The starting design was a 63-residue minibinder of two helices, modelled against a MarR family DNA-binding transcriptional regulator from Frondihabitans.

Target: MSRESHAAAPADLVGAFGEAIRRYQAAVDDFDRAVAAALGINQTDGRCVELLMFEFADGATPAQLGAALGLTSGSVTTMVDRLVAAGHVVRTPHPSDARRVLVTTTKSLQEHAWALHEPIVRRGAELLARYSPAELSTMIDFFTRAEAVQREEERVLREG

Starting binder: MDPIEIAASEVAAALYEYLSAAAEYEAKRRNGEDTEETRREVLRQRYLFKRELRRLVDALDRL

Co-folded model of the target and the binder:
């Protein structure tokens, strides 16, 4: 039976958790780079594709892409040209302003992106299955309660 | 509130949502019931999770 007086263990565990998160983020970044390479595009192009798929589902103007990516209009034009040439996006007329265009992803890109991700999605489902519902619930409950305590105590300080 | 504590809580919730969507996809795939909408939702949840994870790492890097 472990002694509760091993107080250093909780601090070591919090530090180890932070390091695990950093390593996981690095692995996520590495996977994203591999996906971009398999699509024949660079990292910025990959970010553009993600924005188009998940932030701008109905399409984005080049100006919106520039603002979201921190790119000049010339850089956006060059990037979109590259994505069009790769068959990943198309330009279509803006529905309410014919002088403007919308950039949207192609079905081919969406299908290829899915194919590249399906194995990691399935492995994620397997990972979830390794933990009991009780273990998963405990992890989520802890973070949910910790968040609520912090928000409540912040409010108390502002009102006192 | 400590920005790192907020970010960690948001990452945990987002990870659970992503993995839950992945499990739902796999269940539907086994039954031949997966759809383009199910696949898109998994990828959307993964994207949201990656966003929260980046925020946490950014907060940790400021230490």

The binder's first helix lay along the target's C-terminal helices, from W114 and V121 past L128 to F143. Its second helix ran from the target's W114 and F54, across an acidic patch formed by D29, D32, E50 and E55, to I21 and Y24. All structures and binding outcomes here were computational, predicted rather than measured. In each round, a script applied mutations to the best design so far.

## Round 1: Y25H/R39G

Binder Y25, on the first helix, lay against target W114, E118 and V121 and hydrogen-bonded to E118, while R39 met W114 from the second helix. The calculation disfavored the pair. No reliable pose emerged, so I can only infer that the smaller side chains left W114 poorly covered.

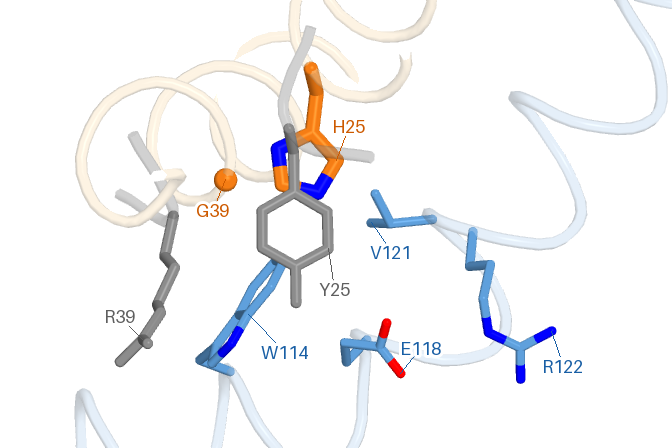
Y25H/R39G near target W114, E118, V121 and R122, with old side chains gray, new ones orange and target residues blue. These views use one predicted model apiece and draw its polar contacts as dashes; the description keeps to bonds found in a majority of the models.

## Round 2: S9E/F49R/L60Y

Binder S9 grazed target E147, F49 rested on target Y24, and L60 on target R22. This set was disfavored, and the binder could not be placed with confidence. A glutamate near E147 or a charge in place of the ring at 49 could each have been costly.

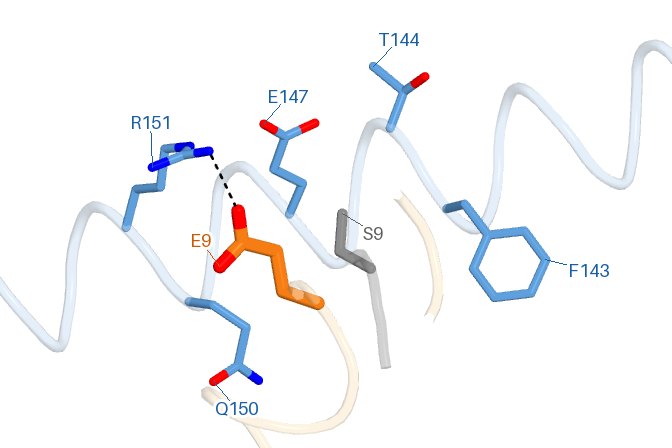
S9E with target F143, T144, E147, Q150 and R151.

## Round 3: A23L/L53N/D61F

Binder L53 sat among target I21, Y24 and Q25, whereas A23 only brushed target A125 and L128, and D61 target R22. The calculation preferred the starting design. The mutant's pose was uncertain, but I suspect the replacement of a well-packed leucine with polar asparagine.

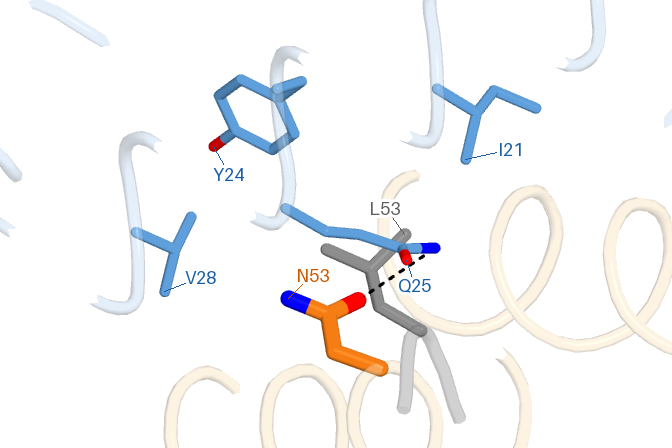
L53N with target I21, Y24, Q25 and V28.

## Round 4: Y16L/F49M

On the binder's first helix, Y16 just reached target I140; on the second, F49 leaned on target Y24. The calculation favored these mutations, and both were carried forward. M49 kept the Y24 contact, L16 lightly touched target L136, and binder R46 lost its salt bridge to target D32. Aliphatic side chains may have fitted more easily than rigid rings, though the contacts do not explain the gain.

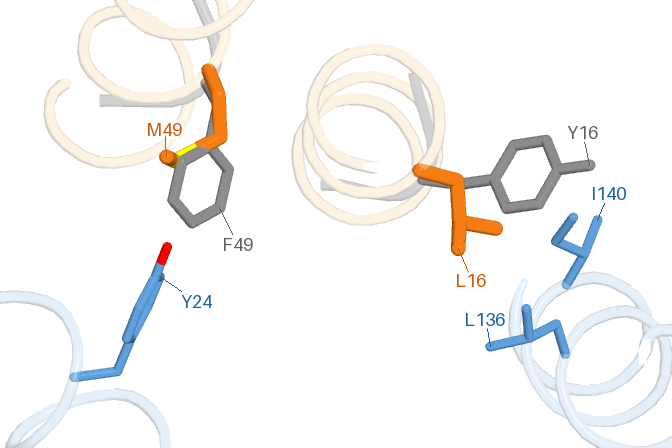
Y16L/F49M with target Y24, L136 and I140.

## Round 5: S9A/A13E/T38I

Binder S9 and A13, on the first helix, and T38, on the second, had no lasting contact with the target. The combination was favored and became the best design so far. A9 now packed against target F142 and E13 against target F143, while I38 stayed clear of the interface. Better cover for those rings, or alanine's preference for helices, may have helped.

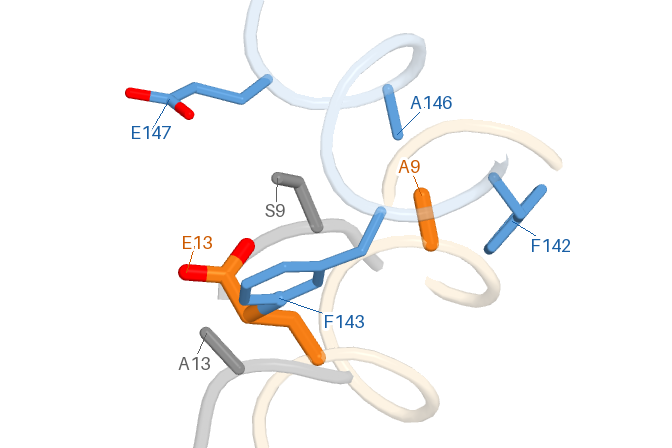
S9A/A13E with target F142, F143, A146 and E147.

## Round 6: E26W/L43Q/L56W

Binder E26 formed a salt bridge with target R122 and touched A125. L43 nestled among target F54, W114 and H117, and L56 met target I21. The calculation strongly disfavored this set. Both tryptophans made wider contacts, but the salt bridge went, Q43 lost H117, and binder Y25 let go of target E118 and V121. W26 probably crowded Y25 aside, and glutamine may have suited the aromatic cluster poorly.

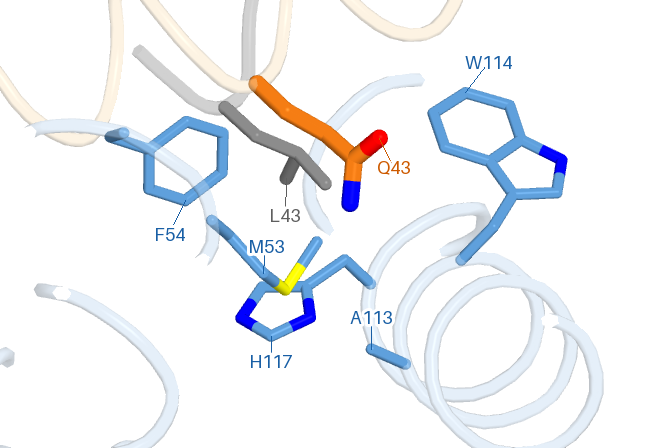
L43Q with target M53, F54, A113, W114 and H117.

## Round 7: R51K/A59V

On the second helix, binder R51 paired with target E55, and A59 had no regular partner. The calculation was essentially indifferent, so neither mutation was kept. K51 preserved the salt bridge and V59 stayed off the target, suggesting that either positive side chain served at 51.

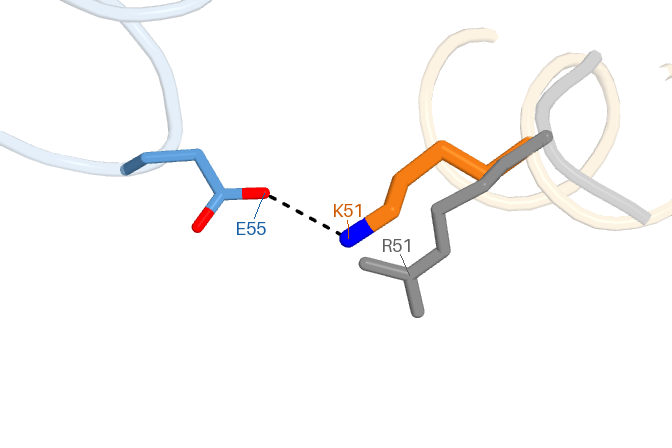
R51K beside target E55.

## Round 8: Y25I/L43M

Binder Y25 covered target W114 and V121 and hydrogen-bonded to E118, while L43 contacted target F54, W114 and H117. Replacing them was heavily disfavored. M43 retained leucine's partners and added target A113, but I25 reached only W114, and binder E26 lost its bridge to target R122. The missing tyrosine seems the likelier cause, although it was not tested alone.

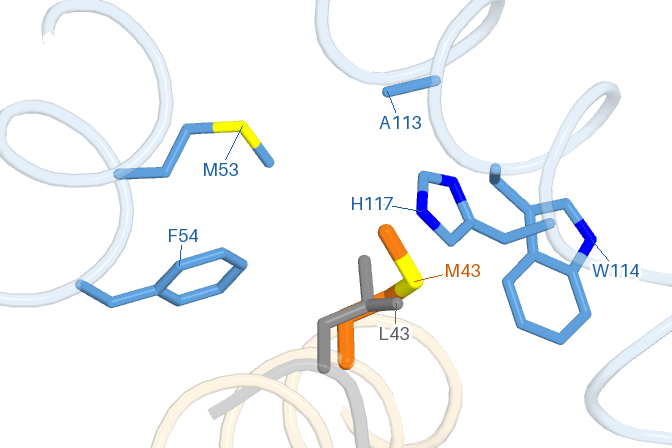
L43M among target M53, F54, A113, W114 and H117.

## Round 9: R40Y/V42T

Early in the second helix, binder R40 by now only skimmed target F54, and V42 rested on target V121. The pair was neither favored nor disfavored, and was dropped. Y40 packed against F54 and hydrogen-bonded to the backbone of target M53, while T42 kept V121. Extra contacts did not translate into better predicted binding.

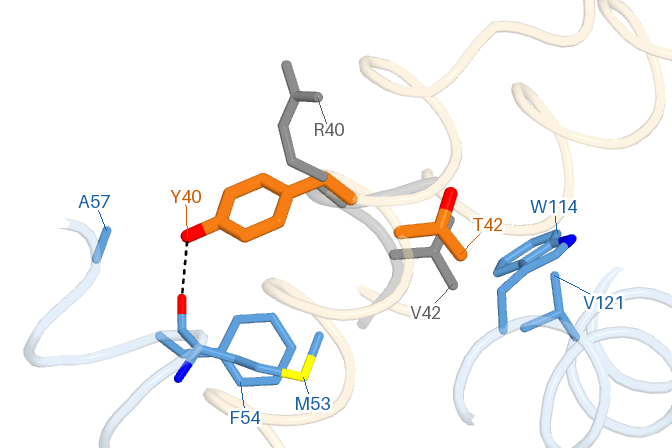
R40Y/V42T with target M53, F54, A57, W114 and V121.

## Round 10: L15F/R46E/Y47K

Binder L15 touched target Y24, and R46 hovered near target V28, F31, D32, H117 and I120. Y47 lay across target E50, F54 and E55, hydrogen-bonding to E55. The calculation disfavored these mutations by a wide margin and gave no trustworthy pose. Repulsion between E46 and target D32, loss of the ring at 47 and crowding at 15 are all plausible causes.

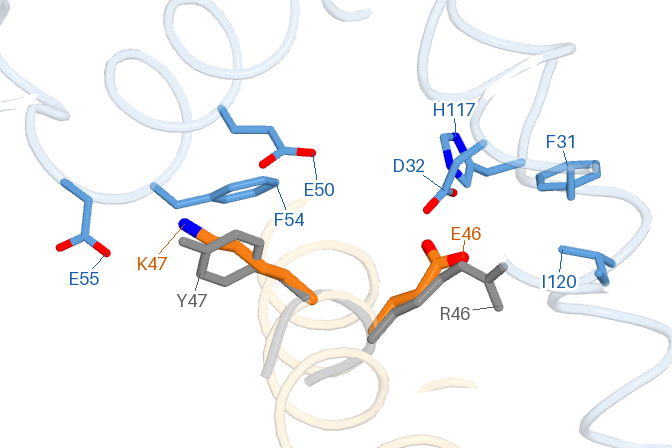
R46E/Y47K with target F31, D32, E50, F54, E55, H117 and I120.

## Round 11: M1W/A9L/R29W

Binder M1, at the N-terminus, made no consistent contact; A9 touched target F142, and R29 sat near the likewise positive target R122. Predicted binding hardly moved, and the best design so far stood. W1 found target F142, A146 and V149, L9 added target F143, and W29 had no stable partner. The contacts leave it unclear why more packing and less repulsion earned nothing.

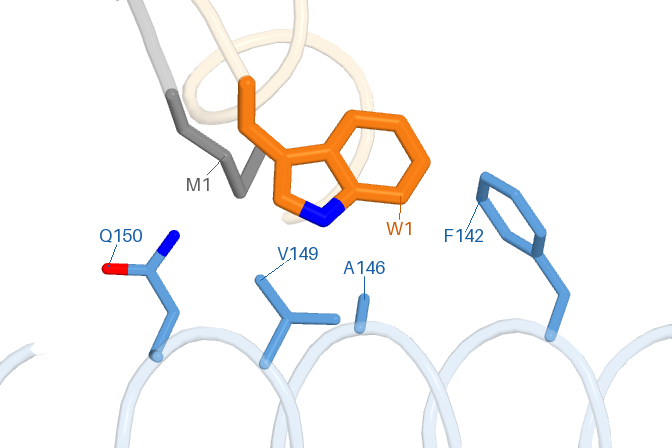
M1W with target F142, A146, V149 and Q150.

## Round 12: E5I/L16M/E26V

Along the first helix, binder E5 had no persistent contact at this stage, L16 touched target M139, and E26 bridged to target R122 beside A125. The calculation favored the set, and it was kept. I5 packed against target F142, M16 grazed target L128, and V26 rested on R122 and A125, while binder R29 gained a salt bridge to target E118. Nonpolar packing and that new pairing may together have outweighed the lost bridge.

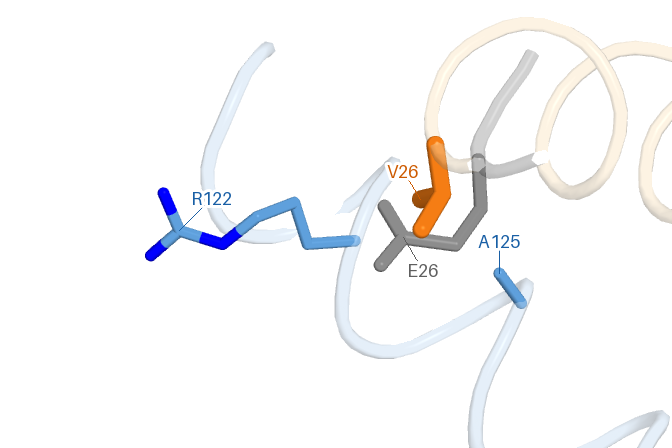
E26V with target R122 and A125.

## Round 13: V11L/R29D

Binder V11 made no steady contact, while R29 paired with target E118 but remained close to target R122. These mutations were favored and joined the best design so far. The binder's new D29 bridged to R122 and sat near the like-charged E118; L11 brushed target I21, and binder L60 shifted its packing onto I21 too. With E26 gone, R122 may have been the more useful charge to satisfy.

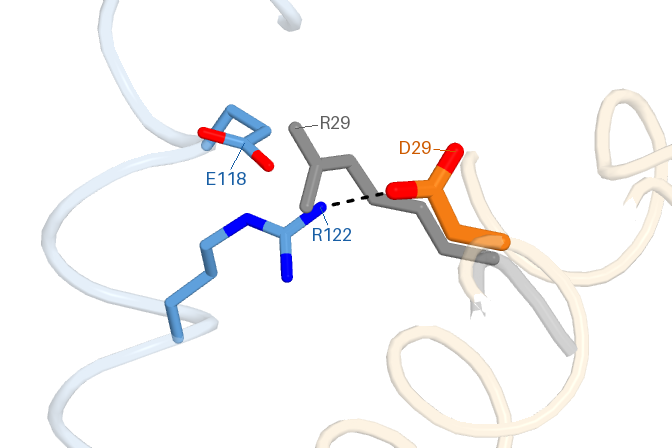
R29D with target E118 and R122.

## Round 14: V26Q/L60W

Binder V26 lay against target R122 and A125. Near the end of the second helix, L60 touched target I21 and made a backbone hydrogen bond to target R22. The pair was disfavored by the calculation. Q26 kept only A125, and W60 moved onto target V14, F17 and G18. Compact nonpolar residues may fit both sites better, but the effects cannot be separated.

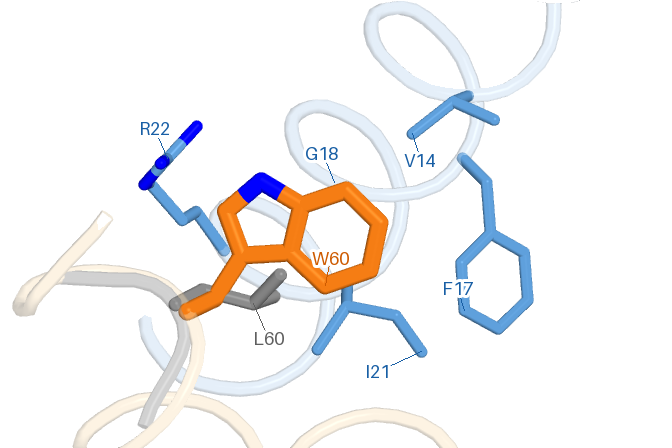
L60W with target V14, F17, G18, I21 and R22.

## Round 15: L19R/R39G

Binder L19, midway along the first helix, fitted against target G124 and L128, and R39 lay on target W114. The calculation sharply disfavored the change. R19 turned toward target L136, G39 scarcely reached W114, and binder A22 lost target V121. The hollow beside a glycine such as G124 probably suits leucine better than a long charged chain, and G39 may also have loosened the binder's helix.

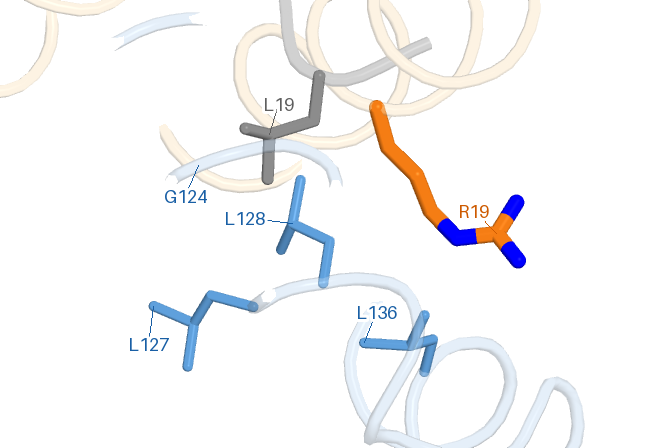
L19R with target G124, L127, L128 and L136.

## Round 16: Y47F/V57A

Binder Y47 spanned target E50, F54 and E55 with a hydrogen bond to E55, and V57 touched target Q25. The calculation showed no real preference, and the mutations were not retained. F47 and A57 kept the same packing partners, which suggests that the ring at 47 mattered more than its hydroxyl.

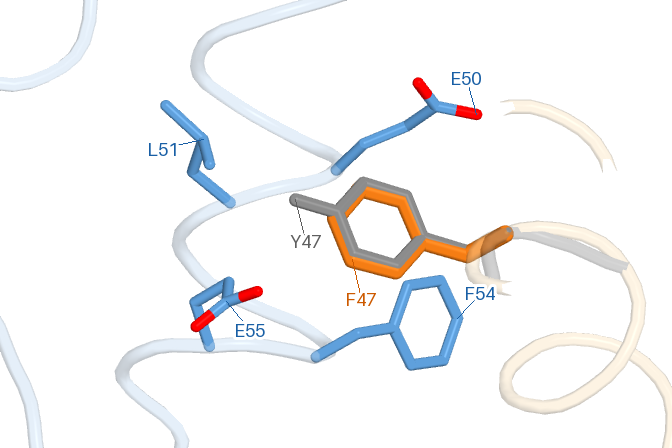
Y47F with target E50, L51, F54 and E55.

## Round 17: R46M/V57W

Binder R46 made only glancing contacts around target F31, D32 and H117, while V57 sat on target Q25. This variant was disfavored. M46 packed against H117, and W57 spread onto target R22, which lost its hydrogen bond with binder L60 and its salt bridge with binder D61. The tryptophan may have disturbed R22, or a positive charge near D32 may have been missed.

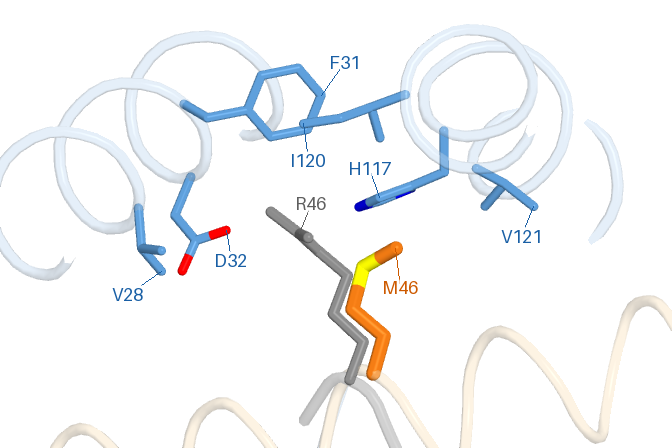
R46M with target V28, F31, D32, H117, I120 and V121.

## Round 18: M1R/A22Y/M49K

Binder M1 grazed target Q150, A22 sat against target V121 and A125, and M49 against target Y24. The set was strongly disfavored by the calculation. R1 found no lasting partner, and K49 exchanged packing for a hydrogen bond to Y24. Y22 added target R122, but binder L19 lost target G124 and binder Y25 lost target E118, as though the larger ring had wedged the helices apart.

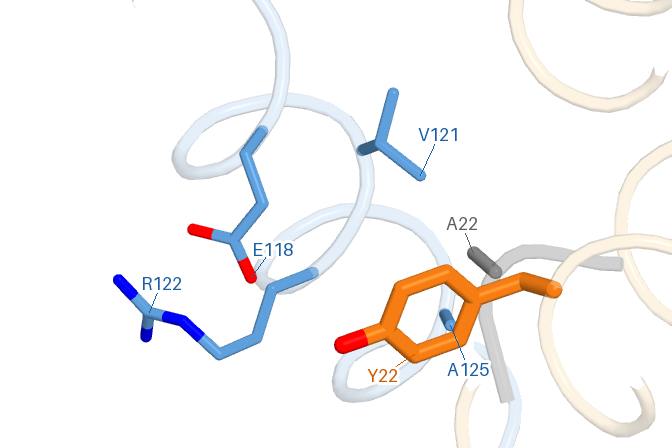
A22Y with target E118, V121, R122 and A125.

## Round 19: D29R/K50R

Binder D29 paired with target R122 near E118, and K50 lay on target V28 while bridging to target D32 and E50. The calculation disfavored this pair. R50 kept lysine's contacts and binder R46 regained its bridge to D32, while R29 again paired with E118 close to R122. Renewed repulsion from R122 would agree with round 13, though neither round changed position 29 alone.

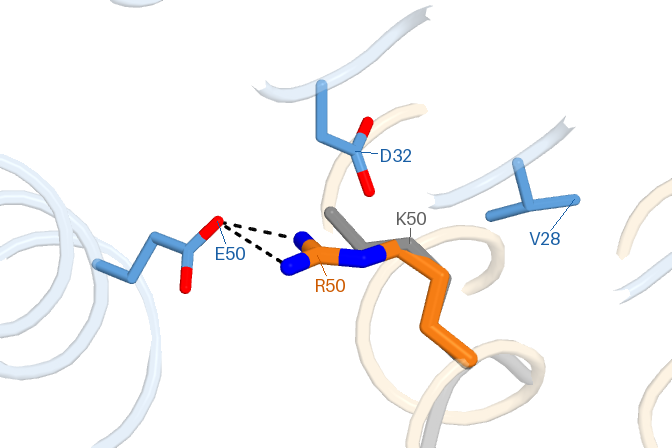
K50R with target V28, D32 and E50.

## The best design and what the target wants

The best design overall came from round 13, and the calculation greatly favored it over the start. It carried E5I/S9A/V11L/A13E/Y16M/E26V/R29D/T38I/F49M, and its interface was predicted with confidence.

Final binder: MDPIIIAAAELAEALMEYLSAAAEYVAKDRNGEDTEEIRREVLRQRYLMKRELRRLVDALDRL

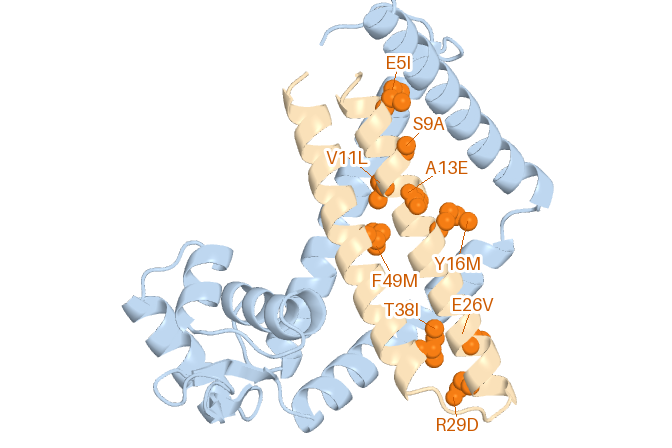
The whole final complex, with the target pale blue, the binder pale orange and side chains that differ from the start as orange spheres.

Because mutations always came in groups, the preferences at single positions are inferences. On the binder's first helix, the predictions favor a close-fitting, mostly nonpolar face: alanines at 8, 9 and 12 against target F143, M16 and L19 by target L128, a small A22 against target V121 and A125, and a compact V26. They also favor Y25, which covers target W114 and hydrogen-bonds to E118, and an acid at 29 facing target R122.

On the second helix, they favor L43 in the target's F54, W114 and H117 cluster, with R39 alongside, and tyrosine or phenylalanine at 47. Nonpolar M49, L53, L56 and L60 cover the target helix bearing I21 and Y24. Positive side chains at binder 50, 51 and 54 answer the target's acidic patch, and D61 pairs with target R22.

The predictions argue against charges at binder 19 or 49, polar replacements at 43 or 53, glycine at 39, loss of Y25 or R46, and large rings at 22, 26, 56, 57 or 60. Bulky residues often gained contacts while their neighbors lost them, so the predictions favor side chains that fill the available space and leave the surrounding interactions intact.